# Mutational analysis of a minibinder against a cyclic nucleotide-binding domain-containing protein

The target was a cyclic nucleotide-binding domain-containing protein from Actinomycetota, represented by a sequence that may be a single domain: MVAKTPVEMLAAVDLFTVLTKKEVKKIHDAGKDVQFRAGRTIVSEGETGVGFHLIMQGKAKVTVNGRLRATLGPGDYFGEMAIIDRGPRSATVTAETDVQTLGIASWDFMPVLSENFEMCRKIMVELSRRLRGAEKSLTH

The starting design was a 78-residue minibinder: DSFFSGFSKEILEILEEALRAVKKYKKSSKSSSDDTDELFKKFKSLYKDVKNGKFKNKKEIFIKLIKLIFKLLKLLRN

Computed backbone of the complex, before any changes:
């Protein structure tokens, strides 16, 4: 299987599946290439974070309260909620190998959204769909 | 214009859904938290602003609503 392009990988992120490739490219272009050496902590549980990271190369591990919860590789991402709004990280992510990410901060993402009304509407509709799903879970 | 009219209707429907969800969460959670009450007030205020046309531009409304829905989703996942 041929590796996906950064834009193709970003388009597979749940929140962005409602967007066209052209729209996702605008989000991609607002991001930055970020490198982490093996052993580096990328984000720390409890610290205020402002960025989304899509792993382009390498492996990272996710721990919560010191316990391993997941291993992330190319195409995996974390901080989806931080791309919209700031908040404490719910987990620690550590580079297991050298890691390259596409990093997108909320202050870089939100202007892209506000400058494109159709993209903004699509994101709102998707969030509304998630809200309806979460509301149904309350009745169970 | 017609785009603006459709925009307001769609936004009001989403706000009504959000207000219902917050009320439902408050009942099911058994806890009265200041965060839940604050969130309800913010949704209600935004609803009134949209309904009465009290906004300068559409992007202001989109941004406010996106942030509020995201906060509600965070609350509902707990």
């Amino acid at each position: 299987m041929v590796a996906k392009t950064p834009v193709e990988m970003l388009a597979a992120v749940d929140l962005f599946t409602v967007l066209t490739k052209k729209e996702v490219k605008k989000i991609h272009d607002a991001g930055k290439d970020v490198q982490f050496r093996a052993g580096r902590t990328i984000v720390s549980e409890g610290e205020t974070g402002v960025g989304f990271h899509l792993i382009m190369q390498g492996k990272a591990k996710v721990t919560v309260n010191g316990r391993l919860r997941a291993t992330l590789g190319p195409g995996d991402y974390f901080g989806e909620m931080a791309i919209i709004d700031r908040g404490p990280r719910s987990a620690t992510v550590t580079a297991e190998t050298d890691v390259q990410t596409l990093g997108i901060a909320s202050w870089d993402f939100m202007p892209v959204l506000s400058e494109n009304f159709e993209m903004c509407r699509k994101i709102m509709v998707e969030l509304s769909r998630r809200l309806r799903g979460a509301e149904k879970s309350l009745t169970h | 214009d017609s785009f603006f009219s459709g925009f307001s209707k769609e936004i009001l429907e989403i706000l009504e859904e959000a207000l219902r969800a917050v009320k439902k969460y408050k009942k099911s959670s058994k806890s009265s938290s200041d965060d839940t009450d604050e969130l309800f007030k913010k949704f209600k205020s935004l609803y009134k602003d949209v309904k009465n046309g009290k906004f300068k531009n559409k992007k202001e409304i989109f941004i406010k609503l996106i942030k509020l829905i995201f906060k509600l989703l965070k609350l509902l996942r707990n």

The site was mainly helical. Binder helix 3 lay along a hydrophobic strip that included target Met81, Ile84, Phe117, Met124, Leu127 and Leu131, while helix 1 ran alongside and formed salt bridges with target Arg121 and Arg132. All structures and binding outcomes here are predictions from modelled interfaces, not measurements. Each candidate was built from, and compared with, the best design so far, termed the template.

## E10M/K24E

The first candidate, E10M/K24E, underperformed the starting design in silico. Both mutations lay in helix 1. Met10 reached target Met124 but could not keep the glutamate's salt bridge to Arg121, and Glu24 only grazed target Leu138 and Thr139, where lysine had rested. Binder Glu17 also lost its hydrogen bond to target Ser128, so the cost may have been shared.

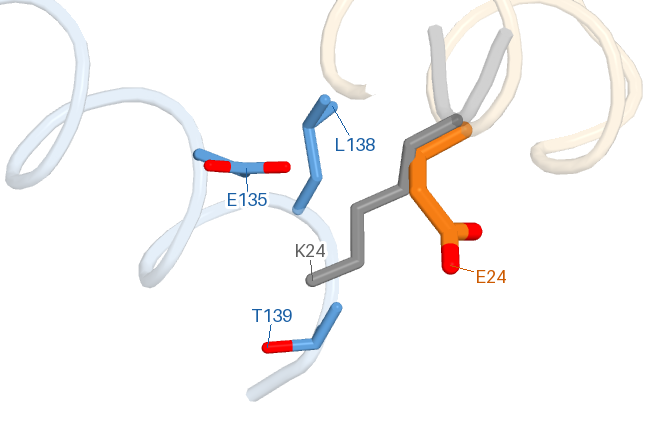
The K24E site near target Glu135, Leu138 and Thr139, with the old side chain in gray, the new one in orange and target residues in blue. Dashes in these pictures mark polar contacts in a single prediction; only those that persist from model to model count as bonds in the text.

## A21V/I69L

Predicted binding was improved by A21V/I69L, which became the template. Valine in helix 1 retained alanine's contact with target Glu135 and extended to Leu131, plausibly covering more hydrophobic surface. Leu69 in helix 3 met target Leu127, as isoleucine had, and binder Phe70 gained target Leu15. Neither mutation was tested alone.

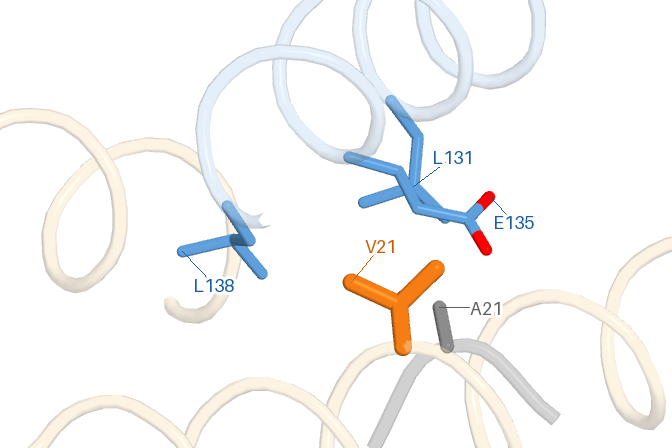
A21V with target Leu131, Glu135 and Leu138.

## L65W/L73Y

With L65W/L73Y, predicted affinity fell sharply, and the complex could not be modelled reliably. In the template, these helix 3 leucines had covered target Met124 (from position 65) and Leu127, Arg130 and Leu131 (from 73). Aromatic rings may have been too bulky, although there were no dependable contacts to confirm this.

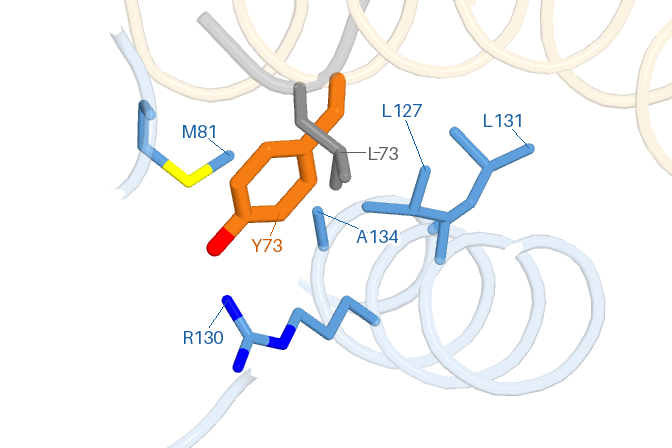
L73Y with target Met81, Leu127, Arg130, Leu131 and Ala134.

## E10D/L72P

E10D/L72P greatly reduced predicted binding and left the binder's placement uncertain. Glu10 had paired with target Arg121, and Leu72 had contacted target Leu131. Aspartate keeps the charge with less reach, whereas proline interrupts helical hydrogen bonding, making disruption of helix 3 the likelier, though unproven, cause.

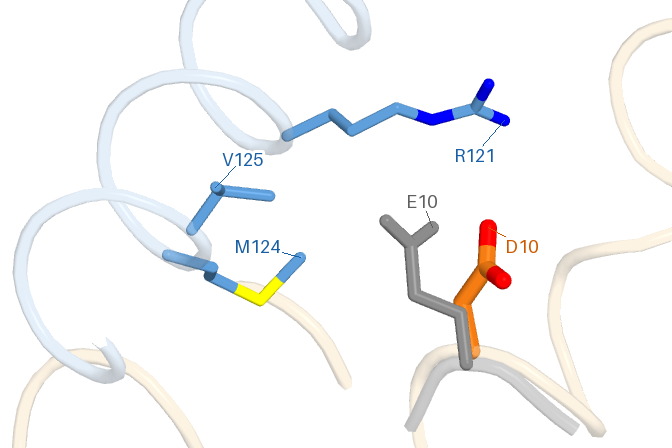
E10D with target Arg121, Met124 and Val125.

## A18W/F70W

The double tryptophan candidate, A18W/F70W, underperformed by a wide margin in silico. Trp18 in helix 1 engaged target Leu131 and Arg132, largely beyond alanine's reach, but neighbouring Glu17 no longer lay against that arginine. Trp70 kept target Met81 and Ile84 while losing Leu15 and Leu127. The large rings probably fitted poorly between the helices.

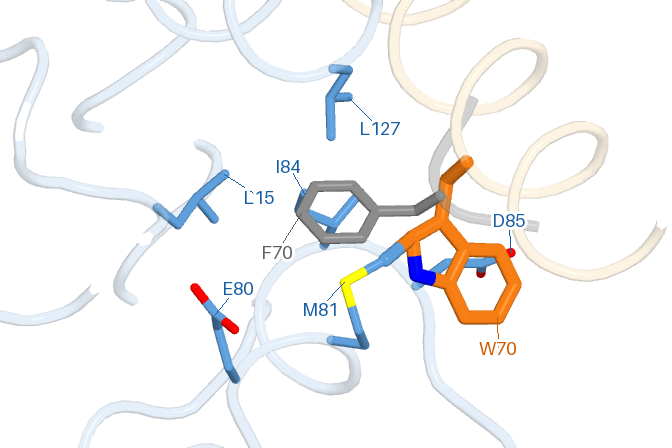
F70W with target Leu15, Met81, Ile84 and Leu127.

## V21K/K74Y

Predicted binding was essentially unchanged by V21K/K74Y, and the template was retained. Lys21 preserved valine's contacts, adding a salt bridge to target Glu135 and a hydrogen bond to the Leu131 backbone. Tyr74 settled against target Met81, which lysine had only brushed. Binder Tyr25 lost target Leu138, perhaps offsetting these gains.

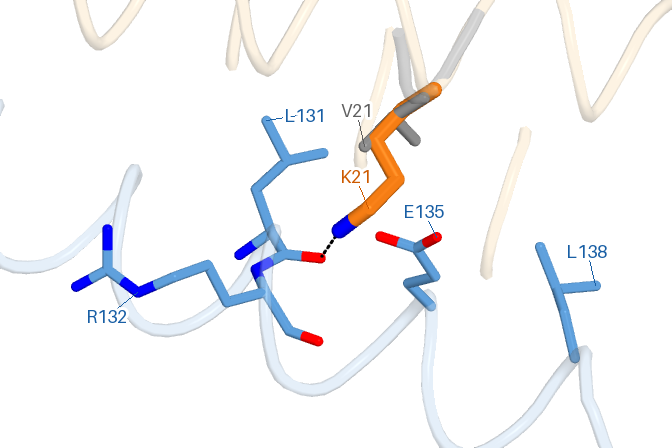
V21K with target Leu131, Arg132, Glu135 and Leu138.

## I11V/I66S

I11V/I66S caused a large fall in predicted affinity. Val11 in helix 1 still touched target Met124, but Ser66, midway along helix 3, kept only target Ile84 and gave up Cys120, Ile123 and Met124. Contacts shifted elsewhere, with binder Phe62 leaving target Phe117. A small polar side chain was presumably a poor match for this hydrophobic patch.

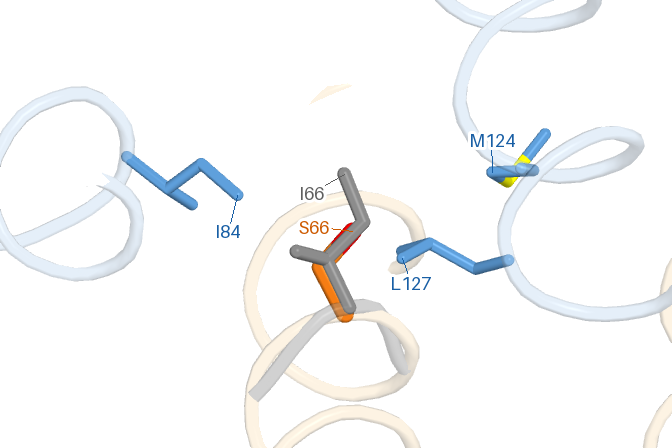
I66S with target Ile84, Met124 and Leu127, the old binder superimposed on the new pose.

## K59T/L76M

K59T/L76M outperformed the template in silico and replaced it. The mutations lay at opposite ends of helix 3. Thr59 lacked lysine's hydrogen bond to the target Ser114 backbone but contacted Phe117 as well as Ser114, while Met76 kept leucine's partners, target Ala134 and Leu138. Binder Phe7 and Glu10 gained target Phe117 and Met124, respectively, suggesting a closer overall fit.

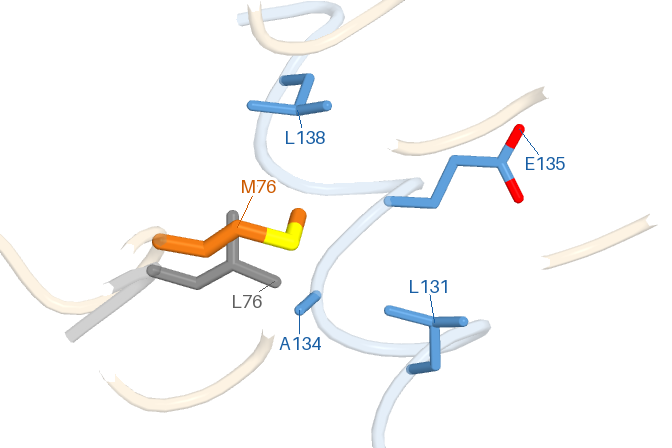
L76M with target Leu131, Ala134, Glu135 and Leu138.

## K74R

The single mutation K74R left predicted binding about the same and was not adopted. Arginine, late in helix 3, maintained contact with target Met81 and added a salt bridge to Asp85. Such pairs at an interface's edge compete with water, which may explain the lack of benefit.

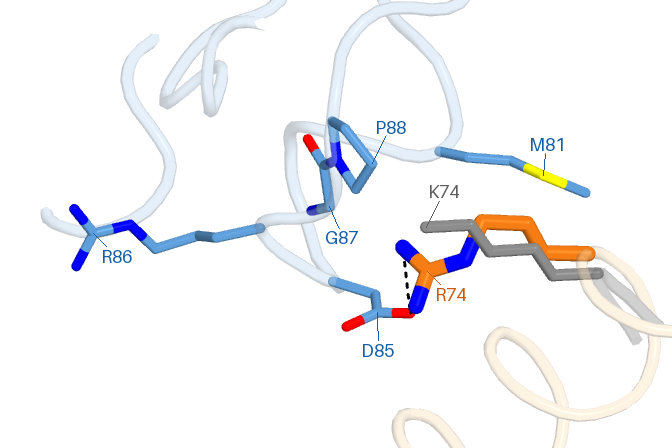
K74R with target Met81, Asp85 and Arg86.

## L73K

Predicted affinity fell steeply with L73K alone. Leucine had nestled against target Leu127, Arg130 and Leu131; lysine lost those contacts and brought a positive charge near Arg130. The salt bridge from binder Glu17 to target Arg132 also disappeared. Lost hydrophobic contact and charge repulsion probably both contributed.

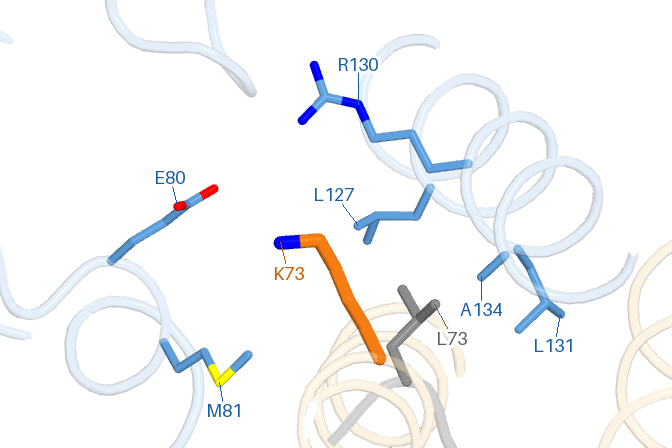
L73K with target Leu127, Arg130 and Leu131.

## S28L/I66Y

For S28L/I66Y, predicted binding was reduced. Leu28 in helix 1 made firmer contact with target Leu138 than serine had. Tyr66 reached target Leu15 but left Cys120 and Met124, and binder Phe62 moved away from target Phe117 and Arg121. The ring appeared to reposition helix 3, suggesting that shape mattered at position 66 as well as hydrophobicity.

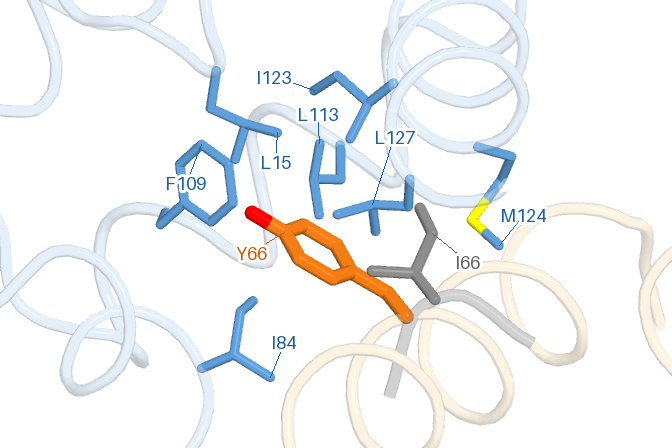
I66Y with target Leu15, Ile84, Ile123, Met124 and Leu127.

## F62Y/L72D

F62Y/L72D substantially underperformed the template in silico. Tyr62 kept phenylalanine's contacts with target Phe117, Cys120, Arg121 and Met124, and Asp72 remained against target Leu131. Binder Lys24 and Phe70 lost target Leu138 and Leu15, respectively. These modest changes hardly explained so large a fall, although placing a carboxylate against leucine may have been costly.

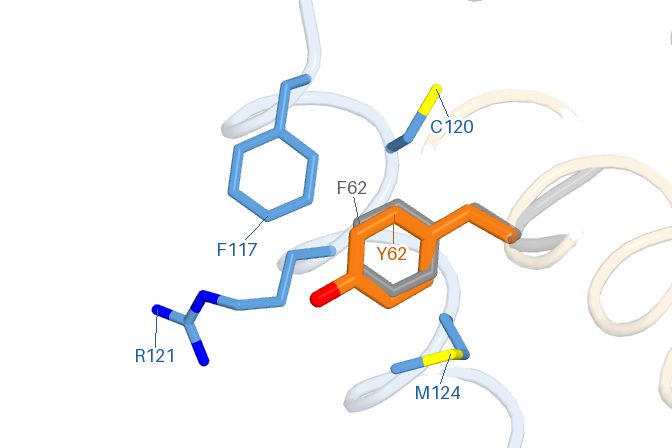
F62Y with target Phe117, Cys120, Arg121 and Met124.

## K58E/F62Q

Predicted affinity rose with K58E/F62Q, and both mutations were carried forward. Glu58, early in helix 3, touched target Phe117 as lysine had. Gln62 lost target Arg121 but kept Phe117, Cys120 and Met124 and hydrogen-bonded to the Phe117 backbone. Binder Thr59 and Ile63 both gained target Cys120, so the slimmer side chain may have let the helix settle closer, though its effect was not isolated.

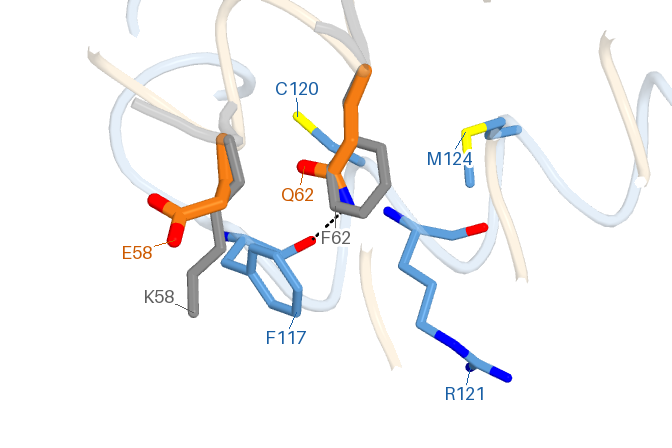
F62Q and K58E with target Phe117, Cys120, Arg121 and Met124.

## E10Q/K74R

E10Q/K74R made no appreciable difference to predicted binding, so the template stood. Gln10 lost the salt bridge to target Arg121 and only skimmed Arg121 and Met124. Arg74, replacing a loosely engaged lysine, contacted target Met81 and bound Asp85 through a salt bridge and a backbone hydrogen bond. Either the effects cancelled or both were small, as the earlier K74R result suggested.

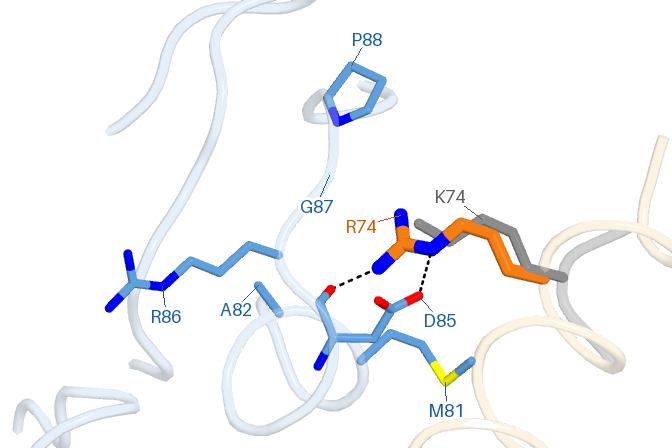
K74R with target Met81, Asp85 and Arg86.

## E17D/Q62D

Introducing aspartates through E17D/Q62D reduced predicted binding. Asp17 in helix 1 kept the salt bridge to target Arg132 but no longer lay along its side chain. Asp62 gained a salt bridge to target Arg121 yet lost all contact with Phe117, and binder Thr59 also left that ring. The new charge pair apparently did not repay the shorter side chains' losses.

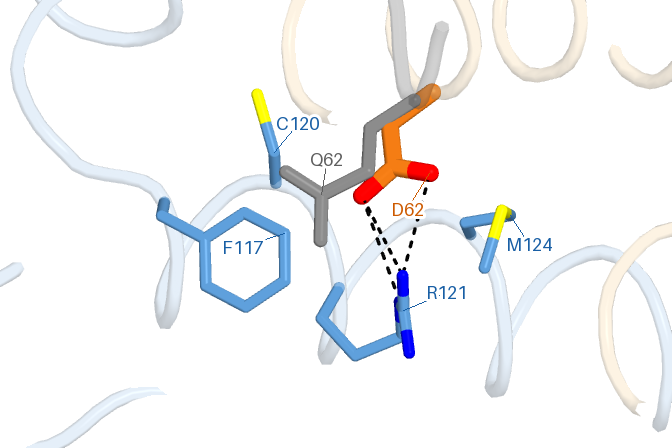
Q62D with target Phe117, Cys120, Arg121 and Met124.

## E17M/I66G

The candidate E17M/I66G underperformed in silico. Met17 exchanged the salt bridge to target Arg132 for nonpolar contact with Ser128, Leu131 and Arg132. Gly66 abandoned target Ile84, Cys120, Ile123 and Met124 and scarcely reached Leu127, probably leaving a cavity. The fall was smaller than with I11V/I66S, but the template and accompanying mutation differed.

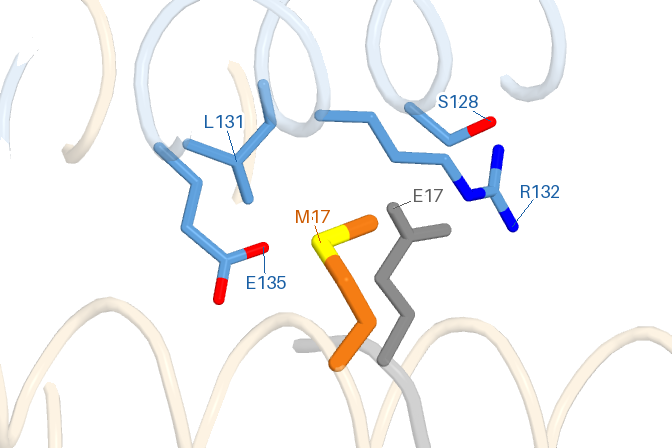
E17M with target Ser128, Leu131, Arg132 and Glu135.

## F70I

F70I on its own improved predicted binding and was adopted. In helix 3, isoleucine preserved phenylalanine's contacts with target Met81, Ile84 and Leu127, lost Leu15 and gained Asp85. Together with the tryptophan candidate, this suggested that a compact branched side chain suited this surface better than a ring.

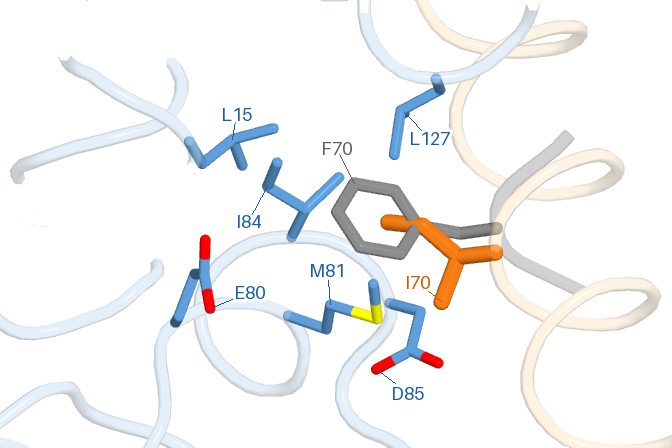
F70I with target Leu15, Met81, Ile84, Asp85 and Leu127.

## The final design

The best design combined A21V/K58E/K59T/F62Q/I69L/F70I/L76M. It was modelled with a confident interface and far outperformed the starting design in silico.

Final sequence: DSFFSGFSKEILEILEEALRVVKKYKKSSKSSSDDTDELFKKFKSLYKDVKNGKFKNETEIQIKLIKLLIKLLKLMRN

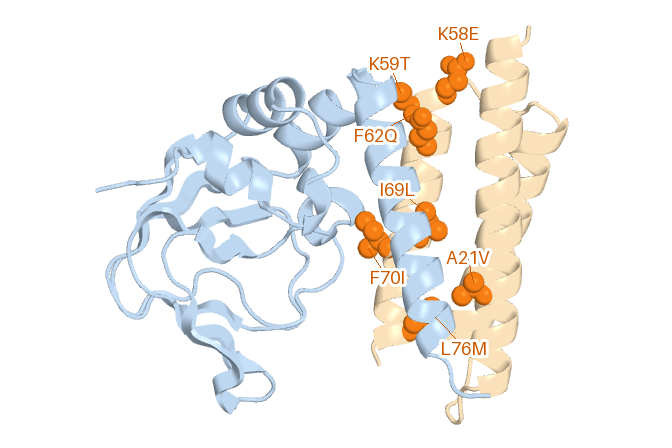
The final complex, with the target in pale blue, the binder in pale orange and side chains that differ from the start as orange spheres.

## What the target wants from a binder

The predictions favored a medium-sized aliphatic face on binder helix 3: Ile66 against target Ile84, Ile123 and Met124, Ile70 against Met81 and Leu127, and Leu73 against Arg130 and Leu131. The evidence was most direct at 70 and 73, where single mutations were tested. Binder Leu65, Leu69, Leu72 and Met76 completed this face. Near target Phe117 and Cys120, the favored combination was binder Glu58, Thr59 and Gln62.

On helix 1, the preferred design placed Ile11 and Ile14 over target Met124 and Val21 beside Leu131, with Glu10 and Glu17 paired to target Arg121 and Arg132. Gln10 and Lys21 were tolerated in their respective pairs, and added salt bridges from binder positions 21 and 74 brought no net predicted gain.

The predictions argued most clearly against lysine at binder position 73. With less certainty, because the mutations came in pairs, they disfavored bulky rings at 18, 65, 66, 70 and 73, glycine or serine at 66, proline or aspartate at 72, and aspartate at 17 or 62. Overall, they favored closely fitting aliphatic side chains along the target's hydrophobic strip, with charges kept to its margins.